# Side-chain replacements in a nanobody against a Caulobacterales toxin

The target was a toxin from Caulobacterales, possibly a single domain of it, with this sequence: MKAYRLSHKARRDLDDIWDYSRGLWGARRGASYLHDIRTAIELVAERPSIGAVLEDLPAYRRRSVGSHMILYRLQDGVIMIVRVLHQNMDAARALSEH

The modelled site on the toxin comprised helix residues R11, L14, D15, W18, D19, R22, A31, L34, H35, R38, I41 and E42, strand residue V78, and loop residues M1, A3, Y4, R5 and L6.

The starting binder was a 124-residue nanobody (VHH): QVQLVESGGGLVQAGGSLRLSCAASGFTSSIKSMAWFRRAPGKEREFVAAIDARPGLPFYTDSVKGRFTISRDHAKNTVSLQMNSLRPEDTAVYYCAASTRGWLTSPDDDYDYWGQGTRVTVSA

Predicted starting complex, target first:
Amino acid sequence: MKAYRLSHKARRDLDDIWDYSRGLWGARRGASYLHDIRTAIELVAERPSIGAVLEDLPAYRRRSVGSHMILYRLQDGVIMIVRVLHQNMDAARALSEH
Amino acid sequence: QVQLVESGGGLVQAGGSLRLSCAASGFTSSIKSMAWFRRAPGKEREFVAAIDARPGLPFYTDSVKGRFTISRDHAKNTVSLQMNSLRPEDTAVYYCAASTRGWLTSPDDDYDYWGQGTRVTVSA
């Protein structure tokens, strides 16, 4: 497995997704969804080019999984997962305001 | 603080099985995640498997997927590693590790507590 790091905000995003998904679908289906997100993060770490470059913030890339998008960049030679946001959110605004 | 003690290591023939256990004691309420690492002779310590408290998802390094199973017993503050279809390449000292952070990453620097290790030798 290729190494990657999670920002403090990305860890919080994942906690929020877990709480929401568990409340909506129950623990089993919620855990399955979080497993899908983890699998997507691992793929991004292995093959960073699979995400689309953000037009307004070209240091960042975006990769969709389920109803969410993984926002990431290369930082100090390691993939940094900066945020995991719902697909309806404005990625560029979220990254520039935080 | 937290203390981790591994057990279950030993000598086994290729194709065999072993079950490792790690008992956590002390301030265990702070533990969010537990993992197994291993160090083969002459090599760097490497990640093997991990499981977090939320949502309790396991994940594994590629070389052990389908052969090893990590599980956690929150009531007993233990984590176990069931190792099946063992190969000589699995020979190593296996270390239990614990983190006070949710959501596991690959790097060692997420883990705050480490055990002393238990030796596993797989003979051809």
């Amino acid at each position: 497995m290729k190494a990657y790091r999670l920002s403090h905000k990305a860890r919080r995003d994942l906690d929020d997704i877990w709480d929401y998904s568990r409340g909506l679908w129950g623990a089993r289906r919620g855990a399955s969804y979080l497993h899908d997100i983890r699998t997507a993060i691992e793929l991004v770490a292995e093959r960073p080019s699979i995400g689309a470059v953000l037009e307004d913030l070209p240091a960042y890339r975006r990769r969709s999984v389920g109803s969410h998008m993984i926002l990431y960049r290369l930082q100090d030679g390691v993939i940094m997962i900066v945020r995991v946001l719902h697909q309806n959110m404005d990625a560029a605004r979220a990254l520039s305001e935080h | 603080q937290v203390q981790l003690v591994e057990s279950g290591g030993g000598l086994v023939q290729a194709g065999g099985s072993l079950r490792l256990s790690c008992a956590a004691s002390g301030f265990t309420s702070s533990i969010k995640s537990m993992a197994w690492f291993r160090r083969a002779p002459g090599k760097e310590r490497e990640f093997v498997a991990a499981i977090d408290a939320r949502p309790g998802l396991p994940f594994y390094t590629d070389s052990v997927k389908g052969r090893f199973t990590i599980s956690r017993d929150h009531a007993k503050n233990t984590v176990s590693l069931q190792m099946n279809s063992l190969r000589p390449e699995d020979t190593a000292v296996y270390y239990c590790a614990a983190s006070t952070r949710g959501w596991l990453t690959s790097p060692d620097d997420d883990y705050d507590y480490w055990g002393q290790g238990t030796r596993v030798t797989v003979s051809a």

All structures and binding changes were computed, and none was confirmed by measurement. Numbering runs sequentially along each chain and follows no antibody scheme. Each candidate was made by replacing binder residues in the running best. At first this was the starting design, which could not be placed reliably on the toxin.

## 1. Positions 58, 107 and 110

The first candidate changed P to T at position 58 in CDR2, with P to L at position 107 and D to E at position 110 in CDR3. The old residues had no known contacts. In the prediction, this variant looked like a worse binder than the running best. Its placement was also uncertain, so contacts offered no explanation.

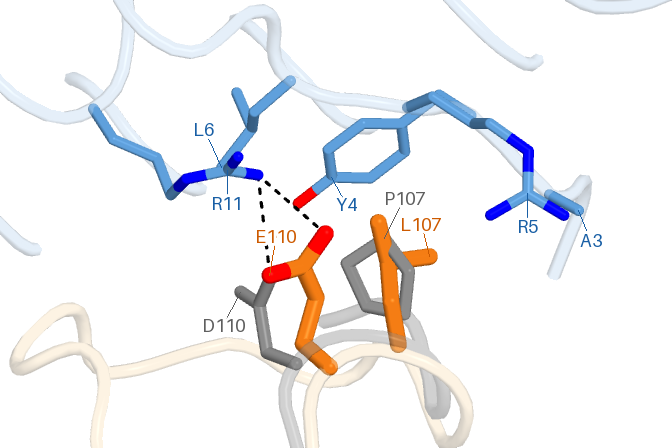
P to L at position 107 and D to E at position 110 near target A3, Y4, R5 and R11, with the old binder laid onto the new pose (old side chains gray, new ones orange, target residues blue). Each close-up shows one of several predicted models, with close polar atoms joined by dashes; only those that persist from model to model count as bonds in the text.

## 2. Position 107

The replacement was P to F at position 107, where the proline had no assignable partners. The predicted binding verdict was an improvement, and this candidate became the running best. The binder now had a defined pose, with its F107 against target A3, Y4, R5 and V78. The aromatic ring probably supplied an anchor by covering this patch of loop and strand.

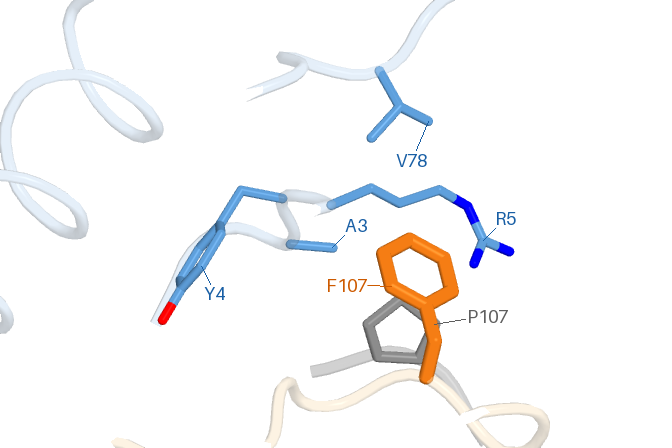
P to F at position 107, with target A3, Y4, R5 and V78.

## 3. Position 104

This candidate changed L to S at position 104 in CDR3, where the backbone hydrogen-bonded to target R38. With serine in place, the binder was predicted to outperform the running best, and the replacement was kept. The backbone bond remained, and target Y4 gained a hydrogen bond from binder W103 while losing contact with binder T105. A smaller side chain may have let the loop settle differently.

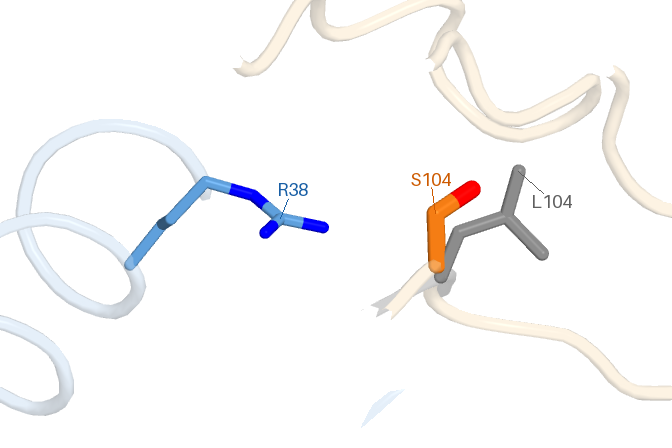
L to S at position 104, beside target R38.

## 4. Positions 104, 105 and 107

The replacements were S to F at position 104, T to I at position 105 and F to L at position 107. On the target, the serine backbone had bonded to R38, the threonine had touched L6, and the phenylalanine had covered A3, Y4, R5 and V78. The set's computed standing was below the running best.

Binder F104 reached target L6, L14, R38 and I41, but I105 only grazed target R11, and L107 kept only target A3. The salt bridge from binder D52 to target R38 also disappeared. The losses apparently outweighed the new packing, though no single replacement could be blamed.

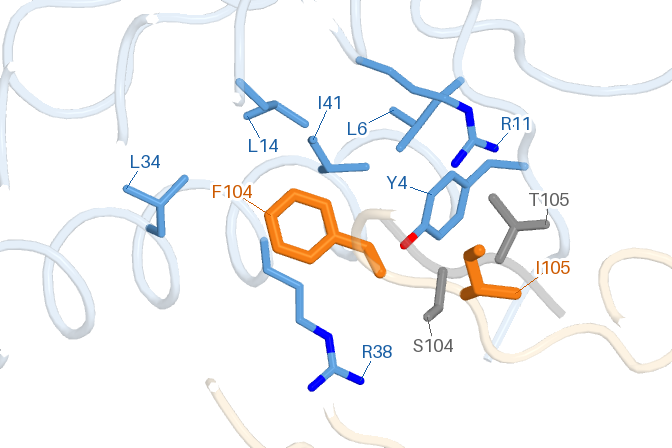
S to F at position 104 and T to I at position 105, with target Y4, L6, R11, L14, R38 and I41.

## 5. Positions 58, 59 and 107

This candidate changed P to A at position 58, F to R at position 59 and F to W at position 107. The proline had no lasting contact, binder F59 lay against target M1 and R38, and binder F107 covered the patch around target Y4. If these replacements were made, binding was expected to be poorer.

The tryptophan still covered that patch. Binder R59 paired with target E42 but sat near the positive target R38, and binder W103 lost its contacts with target Y4 and L6. Either charge repulsion or a disturbed CDR3 could have contributed.

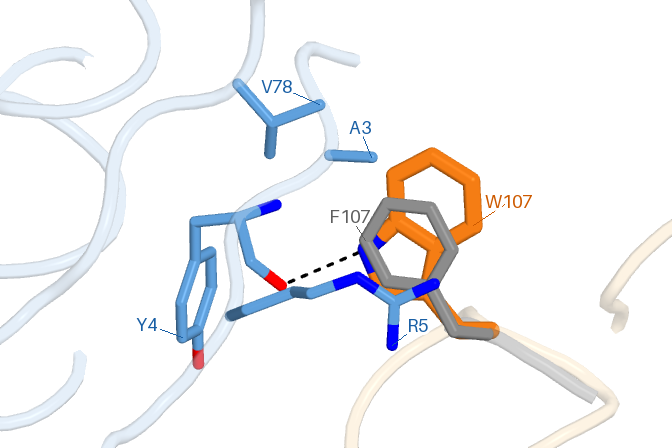
F to W at position 107, with target A3, Y4, R5 and V78.

## 6. Position 103

The replacement was W to D at position 103 in CDR3. The tryptophan had nestled among target L6, L14, L34 and R38, hydrogen-bonding to Y4 and, through its backbone, to R11. Relative to the running best, aspartate made the modelled interaction far weaker. No reliable pose remained, probably because a small charged group could not fill a leucine-lined surface.

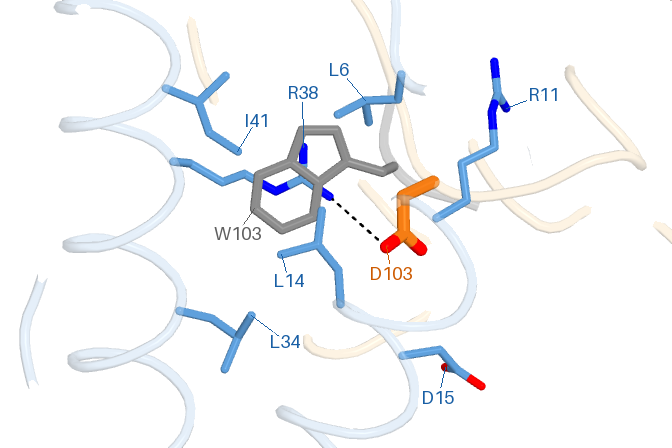
W to D at position 103, with target L6, R11, L14, L34 and R38.

## 7. Position 107

Changing F to E at position 107 removed the ring that covered target A3, Y4, R5 and V78. The glutamate variant looked like a worse binder in the prediction. Of those partners it retained only A3. Although target R5 offered an opposite charge, the patch seemed to prefer broad nonpolar contact.

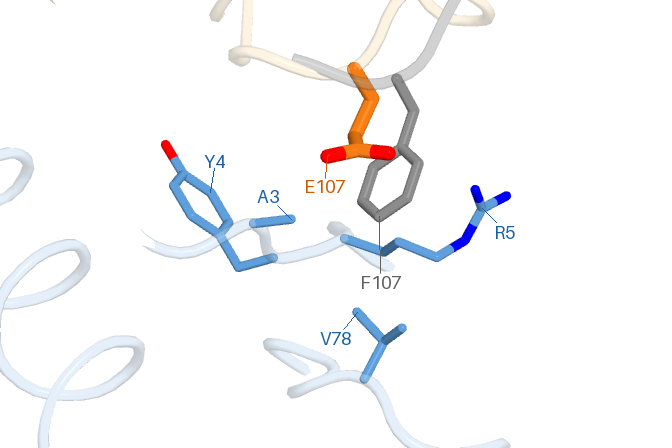
F to E at position 107, with target A3, Y4, R5 and V78.

## 8. Position 105

This candidate changed T to L at position 105, which had rested on target L6. The computed verdict was that binding worsened. The leucine touched target Y4 instead, and binder D52, G102 and W103 lost their polar links to target R38, R11 and Y4, respectively. The larger side chain may have pushed the loop out of register.

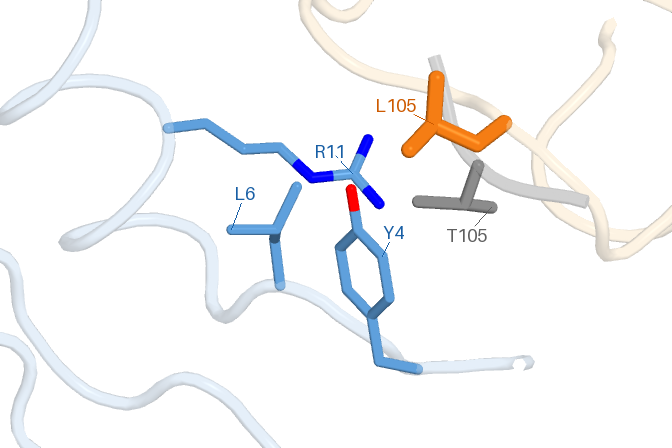
T to L at position 105, with target Y4, L6 and R11.

## 9. Positions 52, 101 and 106

The replacements were D to S at position 52, R to K at position 101 and S to D at position 106. The aspartate had paired with target R38, the arginine had lain against target R11 despite their like charges, and the serine had brushed target A3. With all three in place, the binder was predicted to fall far short of the running best. It could no longer be placed reliably, and the individual effects could not be separated.

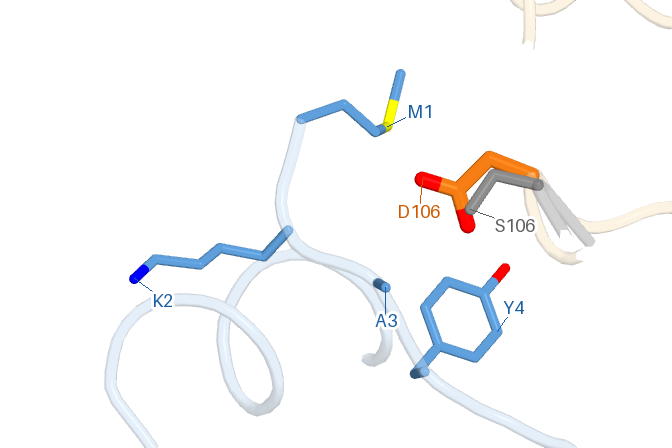
S to D at position 106, with target M1, K2, A3 and Y4.

## 10. Positions 54, 57 and 106

This candidate changed R to L at position 54, L to E at position 57 and S to I at position 106. The arginine had formed salt bridges with target D15 and D19 and leaned on W18. The leucine had touched target H35, and the serine had skimmed target A3. The set stood far below the running best in predicted binding, with no dependable pose. Losing the salt bridges was a plausible cause, but it was not tested alone.

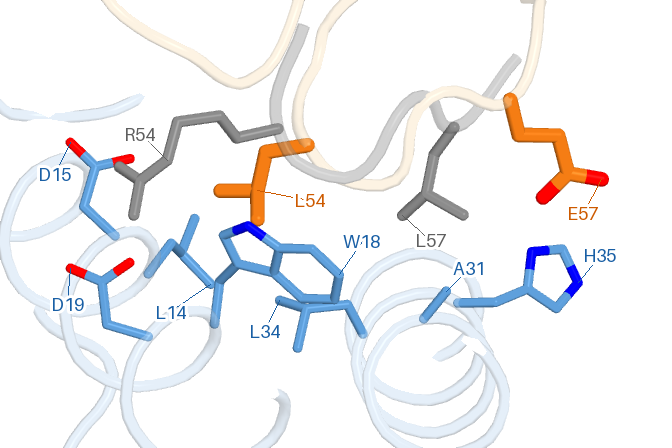
R to L at position 54 and L to E at position 57, with target D15, W18, D19 and H35.

## 11. Positions 54, 59 and 109

The replacements were R to N at position 54, F to Y at position 59 and D to Y at position 109. On the target, the arginine had engaged D15, W18 and D19, the phenylalanine M1 and R38, and the aspartate R5. If all three were made, binding was expected to be much poorer. The pose became uncertain, perhaps because salt bridges were removed from CDR2 and CDR3 at once.

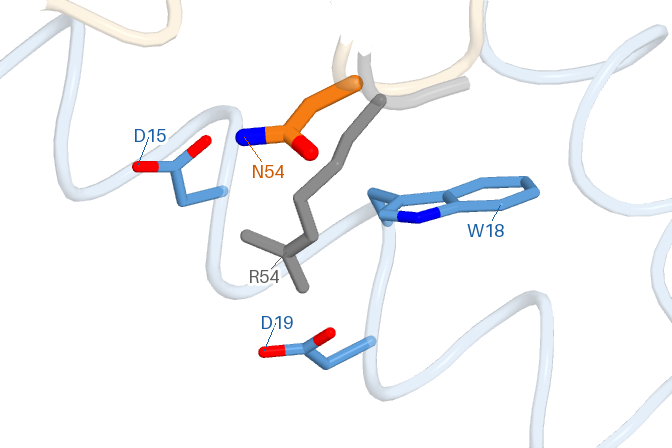
R to N at position 54, with the variant laid onto the earlier design's pose near target D15, W18 and D19.

## 12. Position 102

This candidate changed G to W at position 102, whose backbone had hydrogen-bonded to target R11. Relative to the running best, the predicted interaction became weaker. The tryptophan contacted target L14, D15, W18 and L34 and hydrogen-bonded to D15, but the R11 bond was gone. Fitting so large a ring may have cost more than the added contacts returned.

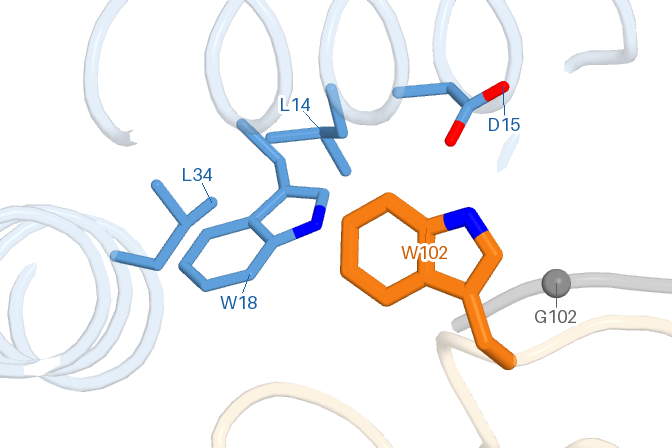
G to W at position 102, with target L14, D15, W18 and L34.

## 13. Position 55

The replacement was P to F at position 55 in CDR2, where proline touched target W18, A31 and L34. The modelled variant looked neither better nor worse than the running best and was not kept. The ring retained W18 and L34, and binder L57 gained contact with target R38. Salt bridges from binder D52 to target R38 and from binder R54 to target D19 were lost, so gains and losses may have cancelled.

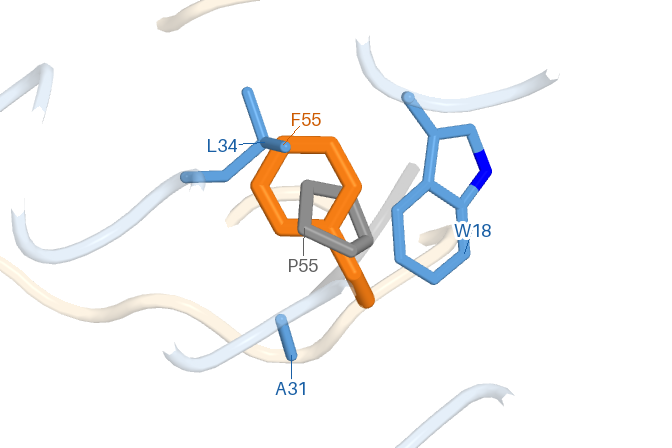
P to F at position 55, with target W18, A31 and L34.

## 14. Positions 52, 103 and 107

This candidate changed D to L at position 52, W to D at position 103 and F to I at position 107. The old residues had held, respectively, target R38, the target's leucine cluster and the patch around target Y4. The predicted verdict was much worse binding, and no trustworthy pose emerged. Aspartate at position 103 had caused a similar loss alone and was probably sufficient here.

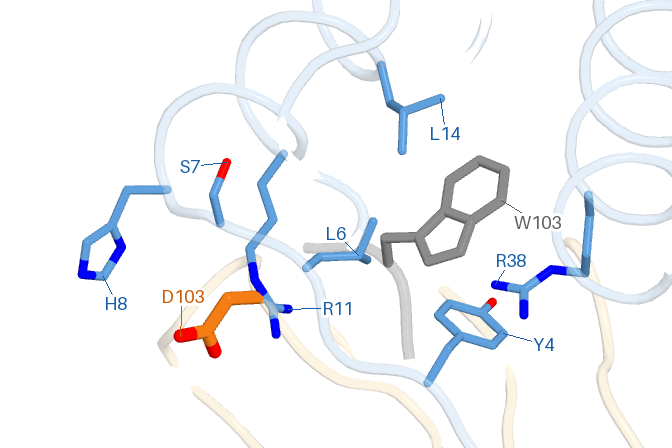
W to D at position 103, with the variant laid onto the earlier design's pose near target Y4, L6, R11, L14 and R38.

## 15. Position 106

The replacement was S to I at position 106, which had only glancing contact with target A3. With isoleucine in place, the binder was computed to underperform the running best. The new side chain pressed against target M1 and A3, while binder framework residue D62 lost its packing against M1. The added bulk may have crowded the toxin's N-terminus.

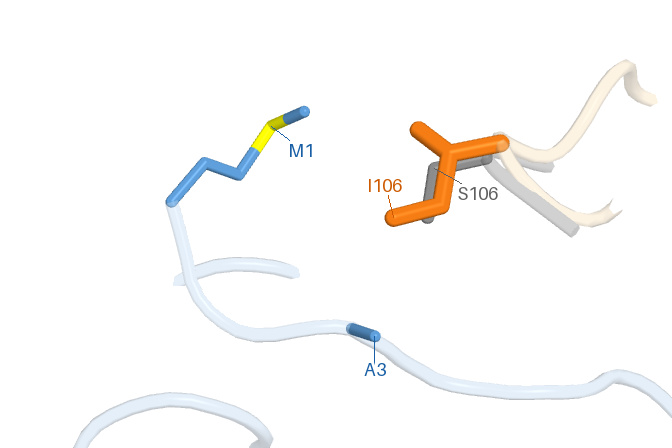
S to I at position 106, with target M1 and A3.

## 16. Position 106

This candidate changed S to P at position 106, again replacing the serine beside target A3. Its predicted standing was far below the running best, and its placement was unresolved. Proline restricts the backbone and lacks an amide hydrogen, so it may have distorted the loop next to binder F107.

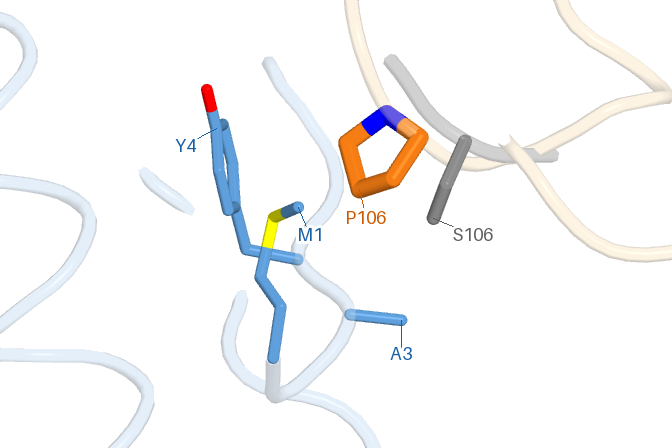
S to P at position 106, with target M1, A3 and Y4.

## 17. Position 55

Changing P to L at position 55 replaced the ring that met target W18, A31 and L34. If this replacement was made, binding was expected to be comparable, so the running best stayed. Leucine kept W18 and L34, while target R38 lost its links to binder D52 and S104. The contacts did not explain why those losses cost so little.

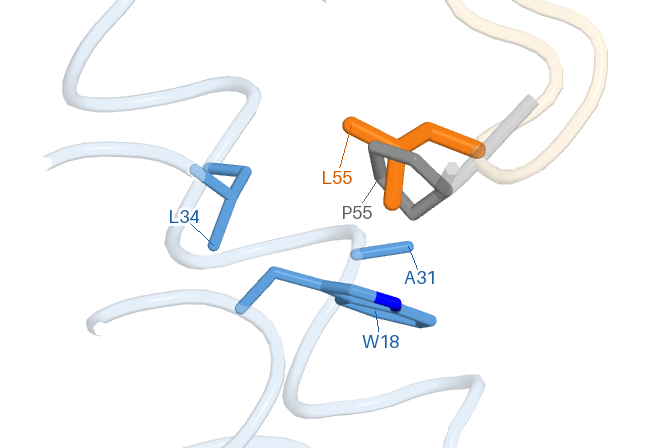
P to L at position 55, with target W18, A31 and L34.

## 18. Positions 53, 102 and 110

The replacements were A to L at position 53, G to A at position 102 and D to E at position 110. The old alanine had no persistent partner, while the glycine backbone and the aspartate both engaged target R11. Relative to the running best, the set made the predicted interaction stronger, and all three were carried forward.

Binder L53 made no lasting contact, A102 kept the backbone bond, and E110 formed salt bridges with both target R5 and R11. Glutamate's longer reach was a plausible reason, although no candidate isolated it.

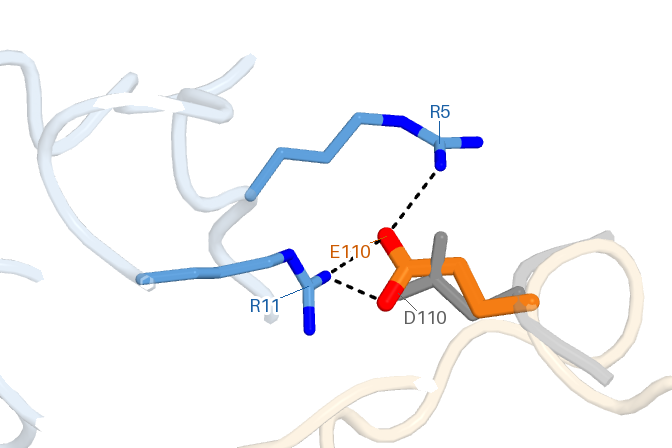
D to E at position 110, with target R5 and R11.

## 19. Position 55

This candidate changed P to I at position 55, where the proline now touched target W18 and A31. The isoleucine variant looked like a better binder in the prediction and was kept. It preserved both contacts, and target R38 gained packing from binder L57 while losing its salt bridge to binder D52. Unlike phenylalanine and leucine, isoleucine retained target A31, which may have mattered, though those two were tried in an earlier background.

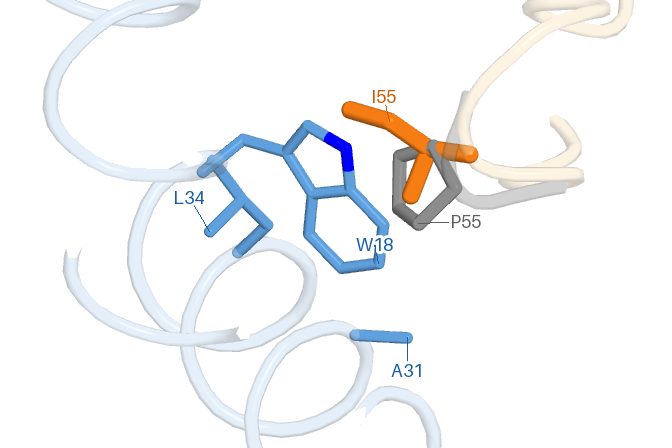
P to I at position 55, with target W18, A31 and L34.

## The resulting design

Candidate 19 was the best overall, with a confidently modelled interface and far better predicted binding than the start. It carried A to L at position 53, P to I at position 55, G to A at position 102, L to S at position 104, P to F at position 107 and D to E at position 110.

Its sequence was: QVQLVESGGGLVQAGGSLRLSCAASGFTSSIKSMAWFRRAPGKEREFVAAIDLRIGLPFYTDSVKGRFTISRDHAKNTVSLQMNSLRPEDTAVYYCAASTRAWSTSFDDEYDYWGQGTRVTVSA

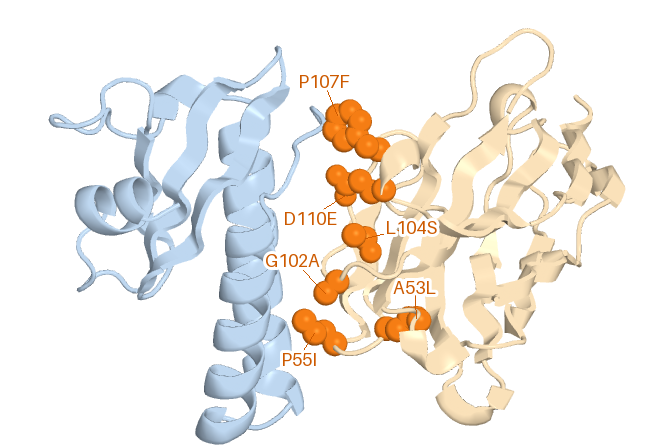
The whole final complex, with the target pale blue, the binder pale orange and side chains that differ from the start as orange spheres.

## What this target wanted from a binder

The predictions favored two aromatic anchors in CDR3: W103 against target L6, L14, L34 and R38, and F107 against target A3, Y4, R5 and V78. Around them, they favored small residues, namely binder A102, S104, T105 and S106.

The favored design also matched charges, with binder R54 facing target D15 and D19, binder D109 facing target R5, and binder E110 reaching target R5 and R11. These positions were only varied alongside others. Nonpolar CDR2 side chains extended the interface: I55 on target W18 and A31, L57 on target L34, H35 and R38, and F59 on target M1, R38 and E42. The salt bridge from binder D52 appeared dispensable.

The predictions argued against acidic residues at binder positions 103 and 107, proline at 106, bulky side chains at 102, 105 and 106, and, less certainly, removing the arginine at 54.